# Substitutions in an antibody Fv against ribosomal protein bS6

The target is the bacterial small ribosomal subunit protein bS6.

Target sequence: MRKYEGMIIIDPKLEEEKIKEKIEDVKKIIEKKGKIEKIDEWGKRQLAYPIKKREEGYYLVIEFEADGSVIQDLRKHMDIGTDYLRYMFIRR

Starting Fv, numbered sequentially along each chain: VH: QVQLVQSGAEVKKPGSSVKVSCKASGGSFSLSLISWVRQAPGQGLEWMGGIYVIMGEPNYAQKFQGRVTITADESTSTAYMELSSLRSEDTAVYYCARRILRYENGKLSVIWGQGTMVTVSS VL: DIQMTQSPSTLSASVGDRVTITCRASQSVSIYLAWYQQKPGKAPKLLIYKASSLASGVPSRFSGSGSGTEFTLTISSLQPDDFATYYCQQDYAFPFTFGGGTKVEIK

This is the structural model for those sequences.
Amino acid sequence: MRKYEGMIIIDPKLEEEKIKEKIEDVKKIIEKKGKIEKIDEWGKRQLAYPIKKREEGYYLVIEFEADGSVIQDLRKHMDIGTDYLRYMFIRR
Amino acid sequence: QVQLVQSGAEVKKPGSSVKVSCKASGGSFSLSLISWVRQAPGQGLEWMGGIYVIMGEPNYAQKFQGRVTITADESTSTAYMELSSLRSEDTAVYYCARRILRYENGKLSVIWGQGTMVTVSS
Amino acid sequence: DIQMTQSPSTLSASVGDRVTITCRASQSVSIYLAWYQQKPGKAPKLLIYKASSLASGVPSRFSGSGSGTEFTLTISSLQPDDFATYYCQQDYAFPFTFGGGTKVEIK
Repeated sequence: MRKYEGMIIIDPKLEEEKIKEKIEDVKKIIEKKGKIEKIDEWGKRQLAYPIKKREEGYYLVIEFEADGSVIQDLRKHMDIGTDYLRYMFIRR
Repeated sequence: QVQLVQSGAEVKKPGSSVKVSCKASGGSFSLSLISWVRQAPGQGLEWMGGIYVIMGEPNYAQKFQGRVTITADESTSTAYMELSSLRSEDTAVYYCARRILRYENGKLSVIWGQGTMVTVSS
Repeated sequence: DIQMTQSPSTLSASVGDRVTITCRASQSVSIYLAWYQQKPGKAPKLLIYKASSLASGVPSRFSGSGSGTEFTLTISSLQPDDFATYYCQQDYAFPFTFGGGTKVEIK
């Protein structure tokens, strides 16, 4: 079990209900192999540069504890399609 | 306790560079937005640039683009701001400010360093 | 860059007065507007974030309102500790620009 921190940027054009669904998807993946300590949603903000033709992103930060293999599971999920604009995870 | 401690005052000649450090303690350094803000004597606050530490990509105000470099070293919990080609107009107090991206009790926390006086004179 | 225009630049007031300071953005910043208080020789202190949310330890006589391009900071009954310079800052878009400041002085 390792402690992780992350920032995730979700497509701001998604409906609010869909954004919540994308957050729940991340939570479910983590909870199979660990536990979430905290999620803080920062909301829509302008991106430093356009990503997938979006000028805004829906930002959130996350802290969790999980088996290290979870990072690959998260990347595999978030790299499919265009709903997640960008993400970064680090191990503590 | 969450603190930001900056390096000491500096006197510089025109044309030189200065590098100011900002050491963070407490909380997660990675989940921080570190901003650099300066204030010339008797003047207002001027945002120079900032970095979401976890993303590693700085952003700069256009006025400083090309002269300022902002970095963060996660291993030492220290952010740096380097300003090159100094002029007398760069004489100011330089602050680092840390926005903690994890809310505490549902509230945003912003911590400021004590400021670093940089004097540019010949 | 989003310009933040703050008014008035200087304000004279007495203890007990209601004080209102305004901040205008050159384009919409949604609700992402903060207010800071600064006393001479000290770093700024966060008062308000997200236009109207009160920071920890800030007295309830401070309040903020607005969205989009127009924002206000109100001090309902000015206290001796409130004589300071106040700055707005948008944190919607880089660069996170400040207003020019409002100095609140004793009348």

All structures and binding outcomes here are computed predictions rather than measurements.

## VH methionine 55 to phenylalanine and VH leucine 108 to glutamine

VH Met55, in CDR-H2, lies against the target's Met7, Ile9, Arg86 and Met88, while VH Leu108, in CDR-H3, rests on target Trp42. The design ranks higher than the starting Fv and becomes the incumbent.

VH Phe55 keeps the methionine's partners and adds target Tyr87, while VH Gln108 only grazes Trp42. A ring plausibly suits this largely hydrophobic patch, though neither substitution is tested alone.

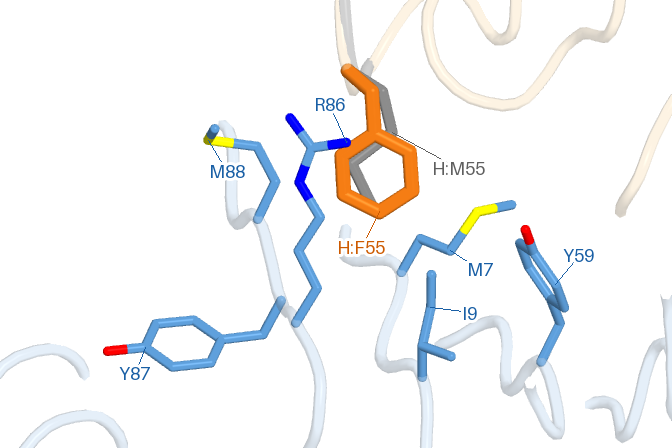
VH methionine 55 to phenylalanine, with the old side chain gray, the new one orange, and target residues including Met7, Ile9, Tyr87 and Met88 blue. These views use one predicted model apiece and draw its polar contacts as dashes; the text goes by what most predictions agree on, which may be fewer bonds.

## VH asparagine 59 to aspartate and VH arginine 102 to lysine

VH Asn59 brushes target Ala48. VH Arg102 lies along target Lys38 and forms a salt bridge with Glu63. This design is far inferior by the score.

VH Asp59 sits more closely against Ala48, and VH Lys102 keeps the bridge but loses Lys38. Arginine's broad guanidinium may matter beyond its charge, or the new carboxylate may be unwelcome beside a nonpolar residue.

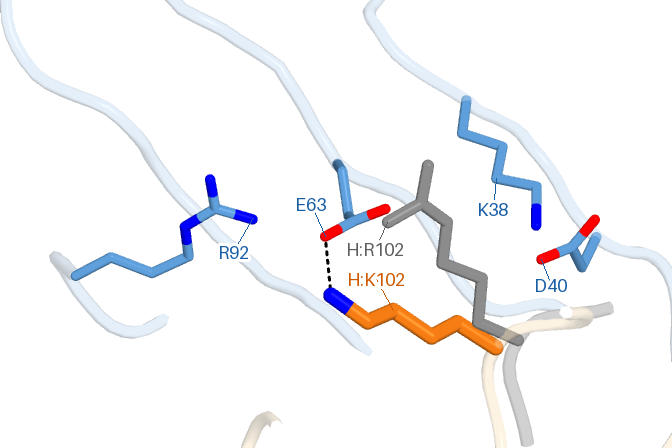
VH arginine 102 to lysine, with target Lys38, Asp40, Glu63 and Arg92.

## VH tyrosine 103 to glutamate

VH Tyr103, in CDR-H3, rests against target Asp40 and makes a backbone hydrogen bond to it. The design ranks far lower than the incumbent.

VH Glu103 has no lasting contact with the target. In this setting, losing the ring and bringing an acid toward Asp40 probably loosens the loop's hold.

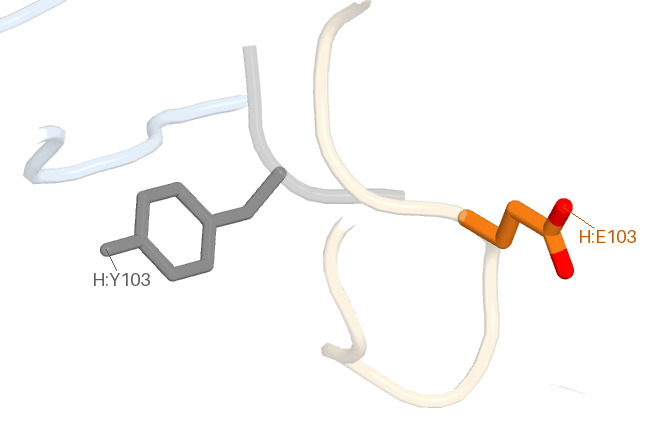
VH tyrosine 103 to glutamate, with the old binder overlaid on the new pose and no target residue near enough to draw.

## VH serine 28 to tyrosine and VH arginine 99 to serine

VH Ser28, in CDR-H1, hydrogen-bonds to target Glu5, and VH Arg99, in CDR-H3, leans on Trp42. The pair ranks lower.

VH Tyr28 trades the hydrogen bond for contact with target Arg92, and VH Ser99 no longer reaches the target. Either loss could be responsible.

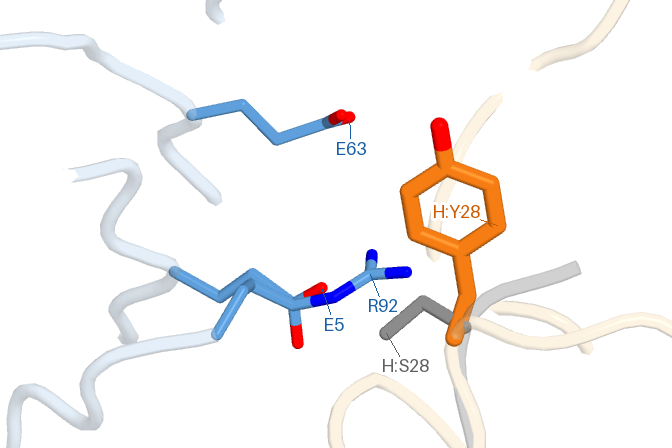
VH serine 28 to tyrosine, with target Glu5, Glu63 and Arg92.

## VH isoleucine 100 to methionine and VL tyrosine 32 to glutamine

VH Ile100 makes no persistent target contact. VL Tyr32, in CDR-L1, covers target Gly43, Lys44 and Arg45 and hydrogen-bonds to the Lys44 backbone. By the score, the design is inferior.

VH Met100 just reaches Trp42. VL Gln32 bonds to the backbone of Trp42 and Lys44 but lies against only Arg45. Added hydrogen bonding may not repay the loss of a flat ring over this strand, although the methionine could also contribute.

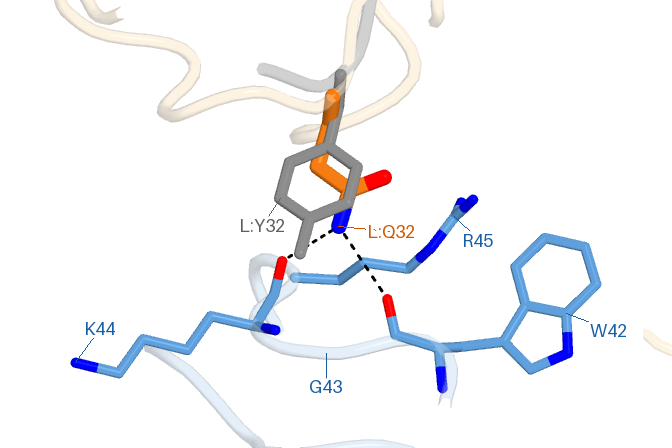
VL tyrosine 32 to glutamine, with target Trp42, Gly43, Lys44 and Arg45.

## VH arginine 99 to leucine

The incumbent's VH Arg99 sits against the ring of target Trp42. With leucine there, the design ranks much lower.

VH Leu99 still meets Trp42, but VH Leu101 slips off target Met7, VH Tyr103 no longer rests against Asp40, and VL Tyr92 loses its packing with Gln46. A branched aliphatic group may be a poor replacement for the flat guanidinium, unsettling its neighbors.

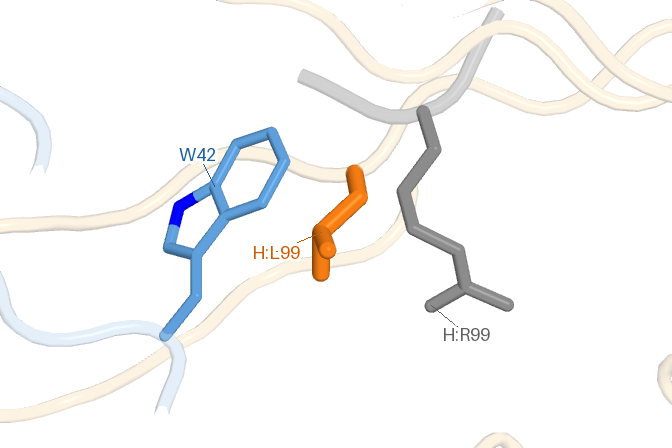
VH arginine 99 to leucine, with target Trp42.

## VH leucine 31 to methionine and VL lysine 50 to serine

VH Leu31, in CDR-H1, nestles among target Glu5, Val61 and Glu63. VL Lys50, in CDR-L2, skims Glu41 and Trp42. The result is inferior to the incumbent by the score.

VH Met31 loses Glu63, and VL Ser50 is clear of the target. Leucine may fit this spot better, but removing a positive charge near Glu41 could also cost something.

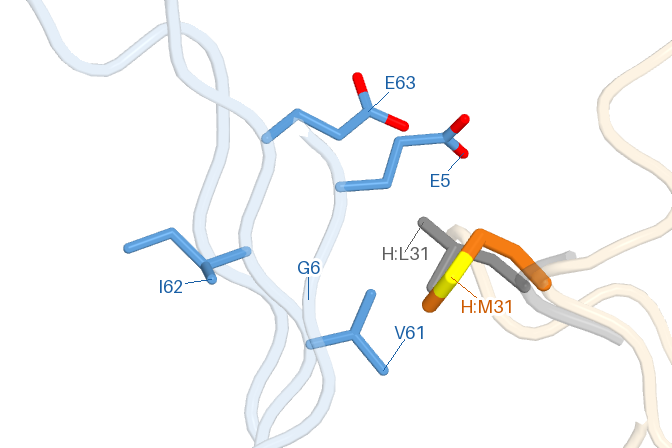
VH leucine 31 to methionine, with target Glu5, Gly6, Val61, Ile62 and Glu63.

## VH isoleucine 54 to tyrosine and VH phenylalanine 55 to glycine

VH Ile54 contacts target Gly6, Met7, Met88 and Ile90, and VH Phe55 covers the adjoining patch around Ile9. This design ranks far lower.

The prediction settles on no reliable binding arrangement, so new contacts cannot be read. Enlarging one hydrophobic side chain while deleting the next probably spoils the fit of CDR-H2.

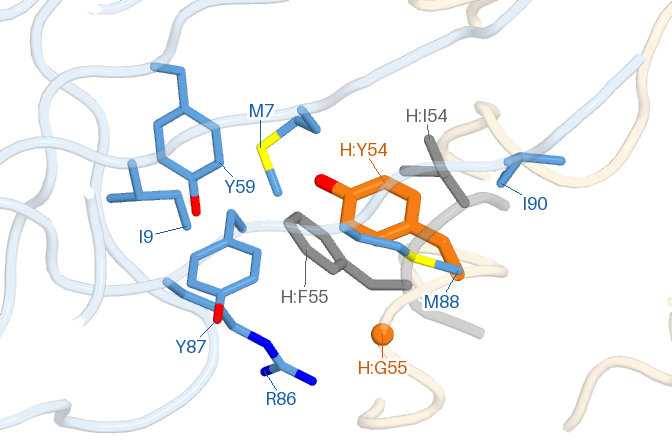
VH isoleucine 54 to tyrosine and phenylalanine 55 to glycine, with target residues including Met7, Ile9, Met88 and Ile90.

## VH arginine 99 to glutamate

VH Arg99 touches target Trp42, and target Arg45 is nearby. Reversing the charge gives a design far inferior by the score.

VH Glu99 keeps Trp42 and forms a salt bridge with Arg45, while VL Tyr32 loses its contact with that arginine. The bridge may draw Arg45 from a better arrangement, and a carboxylate is probably a poor partner for an indole face.

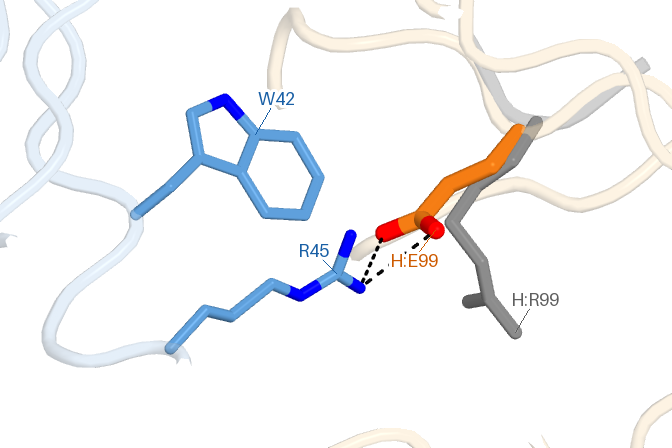
VH arginine 99 to glutamate, with target Trp42 and Arg45.

## VL tyrosine 32 to arginine

VL Tyr32 spans target Gly43 to Arg45 and bonds to the Lys44 backbone. The design ranks well below the incumbent.

VL Arg32 bonds to the Trp42 backbone but puts a positive charge beside Arg45. VH Leu101 also leaves Met7 and Trp42, and VH Arg102 loses its bridge to Glu63. Repulsion likely compounds the loss of the ring.

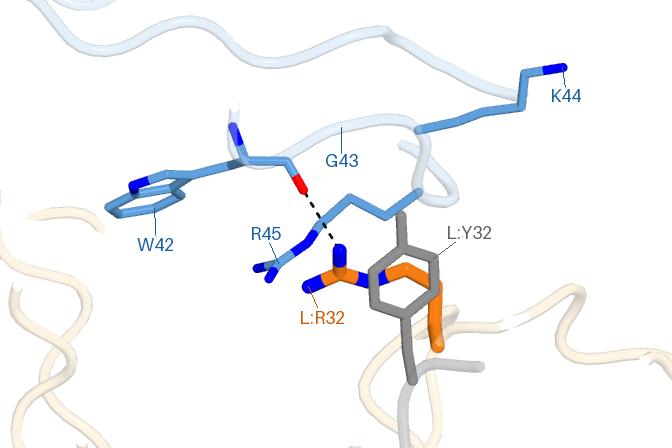
VL tyrosine 32 to arginine, with target Trp42, Gly43, Lys44 and Arg45.

## VH tyrosine 52 to phenylalanine

VH Tyr52, in CDR-H2, lies against target Met7 and Tyr59. The design is superior by the score and takes over as the incumbent, carrying VH Phe55 and Gln108 with it.

VH Phe52 keeps both partners and adds Trp42, though VH Leu101 gives up Met7. Without the hydroxyl, the ring can presumably settle more comfortably among these hydrophobic side chains.

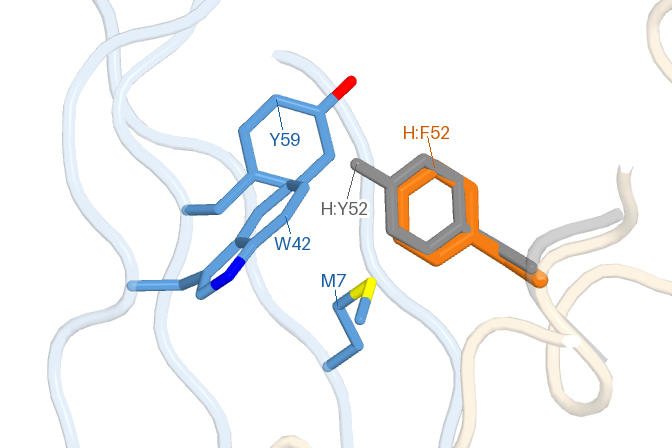
VH tyrosine 52 to phenylalanine, with target Met7, Trp42 and Tyr59.

## VH leucine 33 to isoleucine and VL phenylalanine 94 to isoleucine

VH Leu33 meets target Trp42, and VL Phe94, in CDR-L3, rests on Ala48. Together the substitutions rank far lower.

VL Ile94 shifts to target Leu47 and makes a main-chain hydrogen bond with Gln46. VH Ile33 and VH Phe52 both lose Trp42, and VH Phe55 loses Tyr87. The thinner packing around the tryptophan may outweigh the new VL contacts.

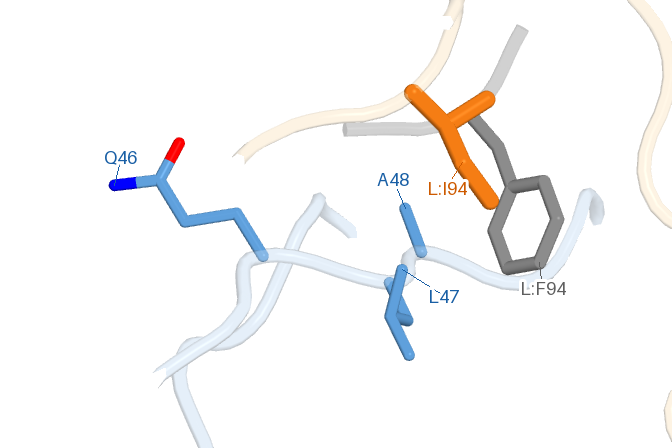
VL phenylalanine 94 to isoleucine, with target Gln46, Leu47 and Ala48.

## VH leucine 101 to proline and VL lysine 50 to phenylalanine

VH Leu101 contacts target Trp42 and Val61, while VL Lys50 lightly touches Glu41 and Trp42. The design is inferior by the score.

VL Phe50 remains just as marginal. VH Pro101 keeps only Val61, and the adjacent VH Arg102 loses Glu63, salt bridge included. Proline's constrained backbone may reshape CDR-H3, although the VL substitution cannot be excluded as a cause.

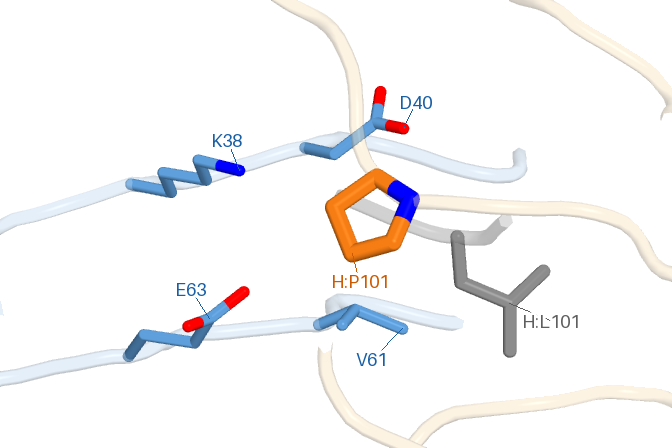
VH leucine 101 to proline, with the old binder overlaid on the new pose and target Lys38, Asp40, Val61 and Glu63 drawn.

## VH arginine 99 to tyrosine and VH tyrosine 103 to glutamate

VH Arg99 lies against target Trp42, and VH Tyr103 against Asp40, with a backbone hydrogen bond. This design ranks higher, and both substitutions pass into the incumbent.

VH Tyr99 rests on Trp42, and its ring may supply a flat face that serine, leucine and glutamate lack. VH Glu103 now keeps the contact and backbone bond with Asp40 despite their like charges. The same glutamate ranked far lower alone, before VH Phe52 was present, so its effect may depend on context, or VH Tyr99 may offset its cost. The contacts do not decide this.

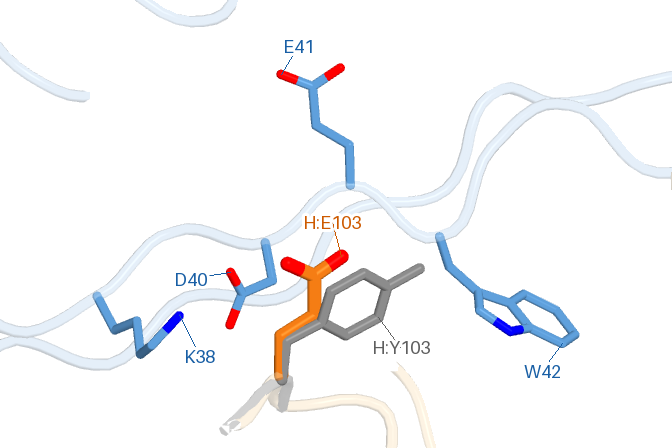
VH tyrosine 103 to glutamate, with target Lys38, Asp40, Glu41 and Trp42.

## VH leucine 31 to methionine and VL phenylalanine 96 to valine

VH Leu31 touches target Glu5, Val61 and Glu63, and VL Phe96, in CDR-L3, grazes Trp42. The design ranks far lower than the incumbent.

VH Met31 again loses Glu63, and VL Val96 falls short of the target. VH Leu33 and Phe52 both come away from Trp42, and the latter also from Tyr59. VL Phe96 may buttress that cluster, though its part is not isolated.

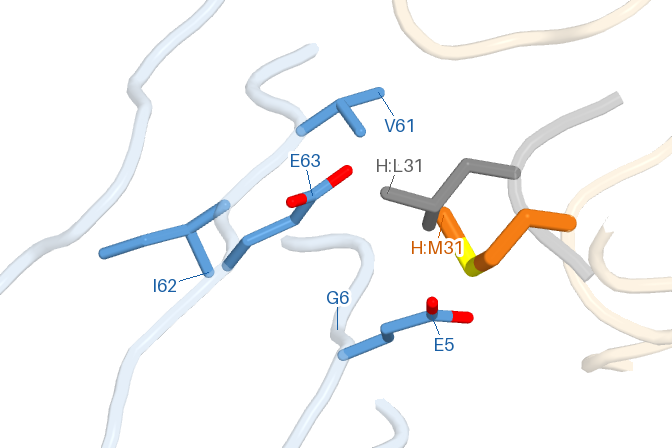
VH leucine 31 to methionine, with target Glu5, Gly6, Val61, Ile62 and Glu63.

## What bS6 wants from a binder

The best design carries VH Phe52, Phe55, Tyr99, Glu103 and Gln108, with VL unchanged. It ranks far higher than the start, and its interface is confidently predicted.

Final Fv: VH: QVQLVQSGAEVKKPGSSVKVSCKASGGSFSLSLISWVRQAPGQGLEWMGGIFVIFGEPNYAQKFQGRVTITADESTSTAYMELSSLRSEDTAVYYCARYILREENGKQSVIWGQGTMVTVSS VL: DIQMTQSPSTLSASVGDRVTITCRASQSVSIYLAWYQQKPGKAPKLLIYKASSLASGVPSRFSGSGSGTEFTLTISSLQPDDFATYYCQQDYAFPFTFGGGTKVEIK

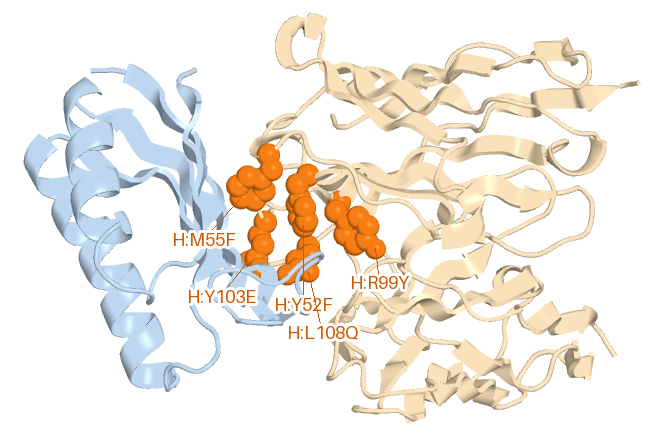
The final complex, with the target pale blue, the binder pale orange and the side chains that differ from the start as orange spheres.

The predictions favor hydrophobic cover for the exposed face of the target's sheet. VH Ile54 and Phe55 take the patch formed by Met7, Ile9, Met88 and Ile90, while VH Leu33, Phe52, Tyr99 and Leu101 surround Trp42. VH 52 does better without its hydroxyl, and VH 99 appears to want a long or aromatic side chain with a flat face.

Around this core, the favored design keeps VL Tyr32 over target Gly43 to Arg45, VL Tyr92 by Gln46, VL Phe94 on Ala48 and VH Leu31 by Val61. Its polar anchors include VH Ser28 to Glu5, VH Glu57 to Arg86, VH Arg102 to Glu63 and the backbone bond between VH 103 and Asp40.

The predictions argue against a positive charge at VL 32, leucine or glutamate at VH 99, and combinations that strip the CDR-H2 patch or thin the packing around Trp42. Glutamate at VH 103 is supported only alongside VH Tyr99 and Phe52. A new salt bridge or hydrogen bond does not by itself improve predicted binding, particularly when existing packing is lost.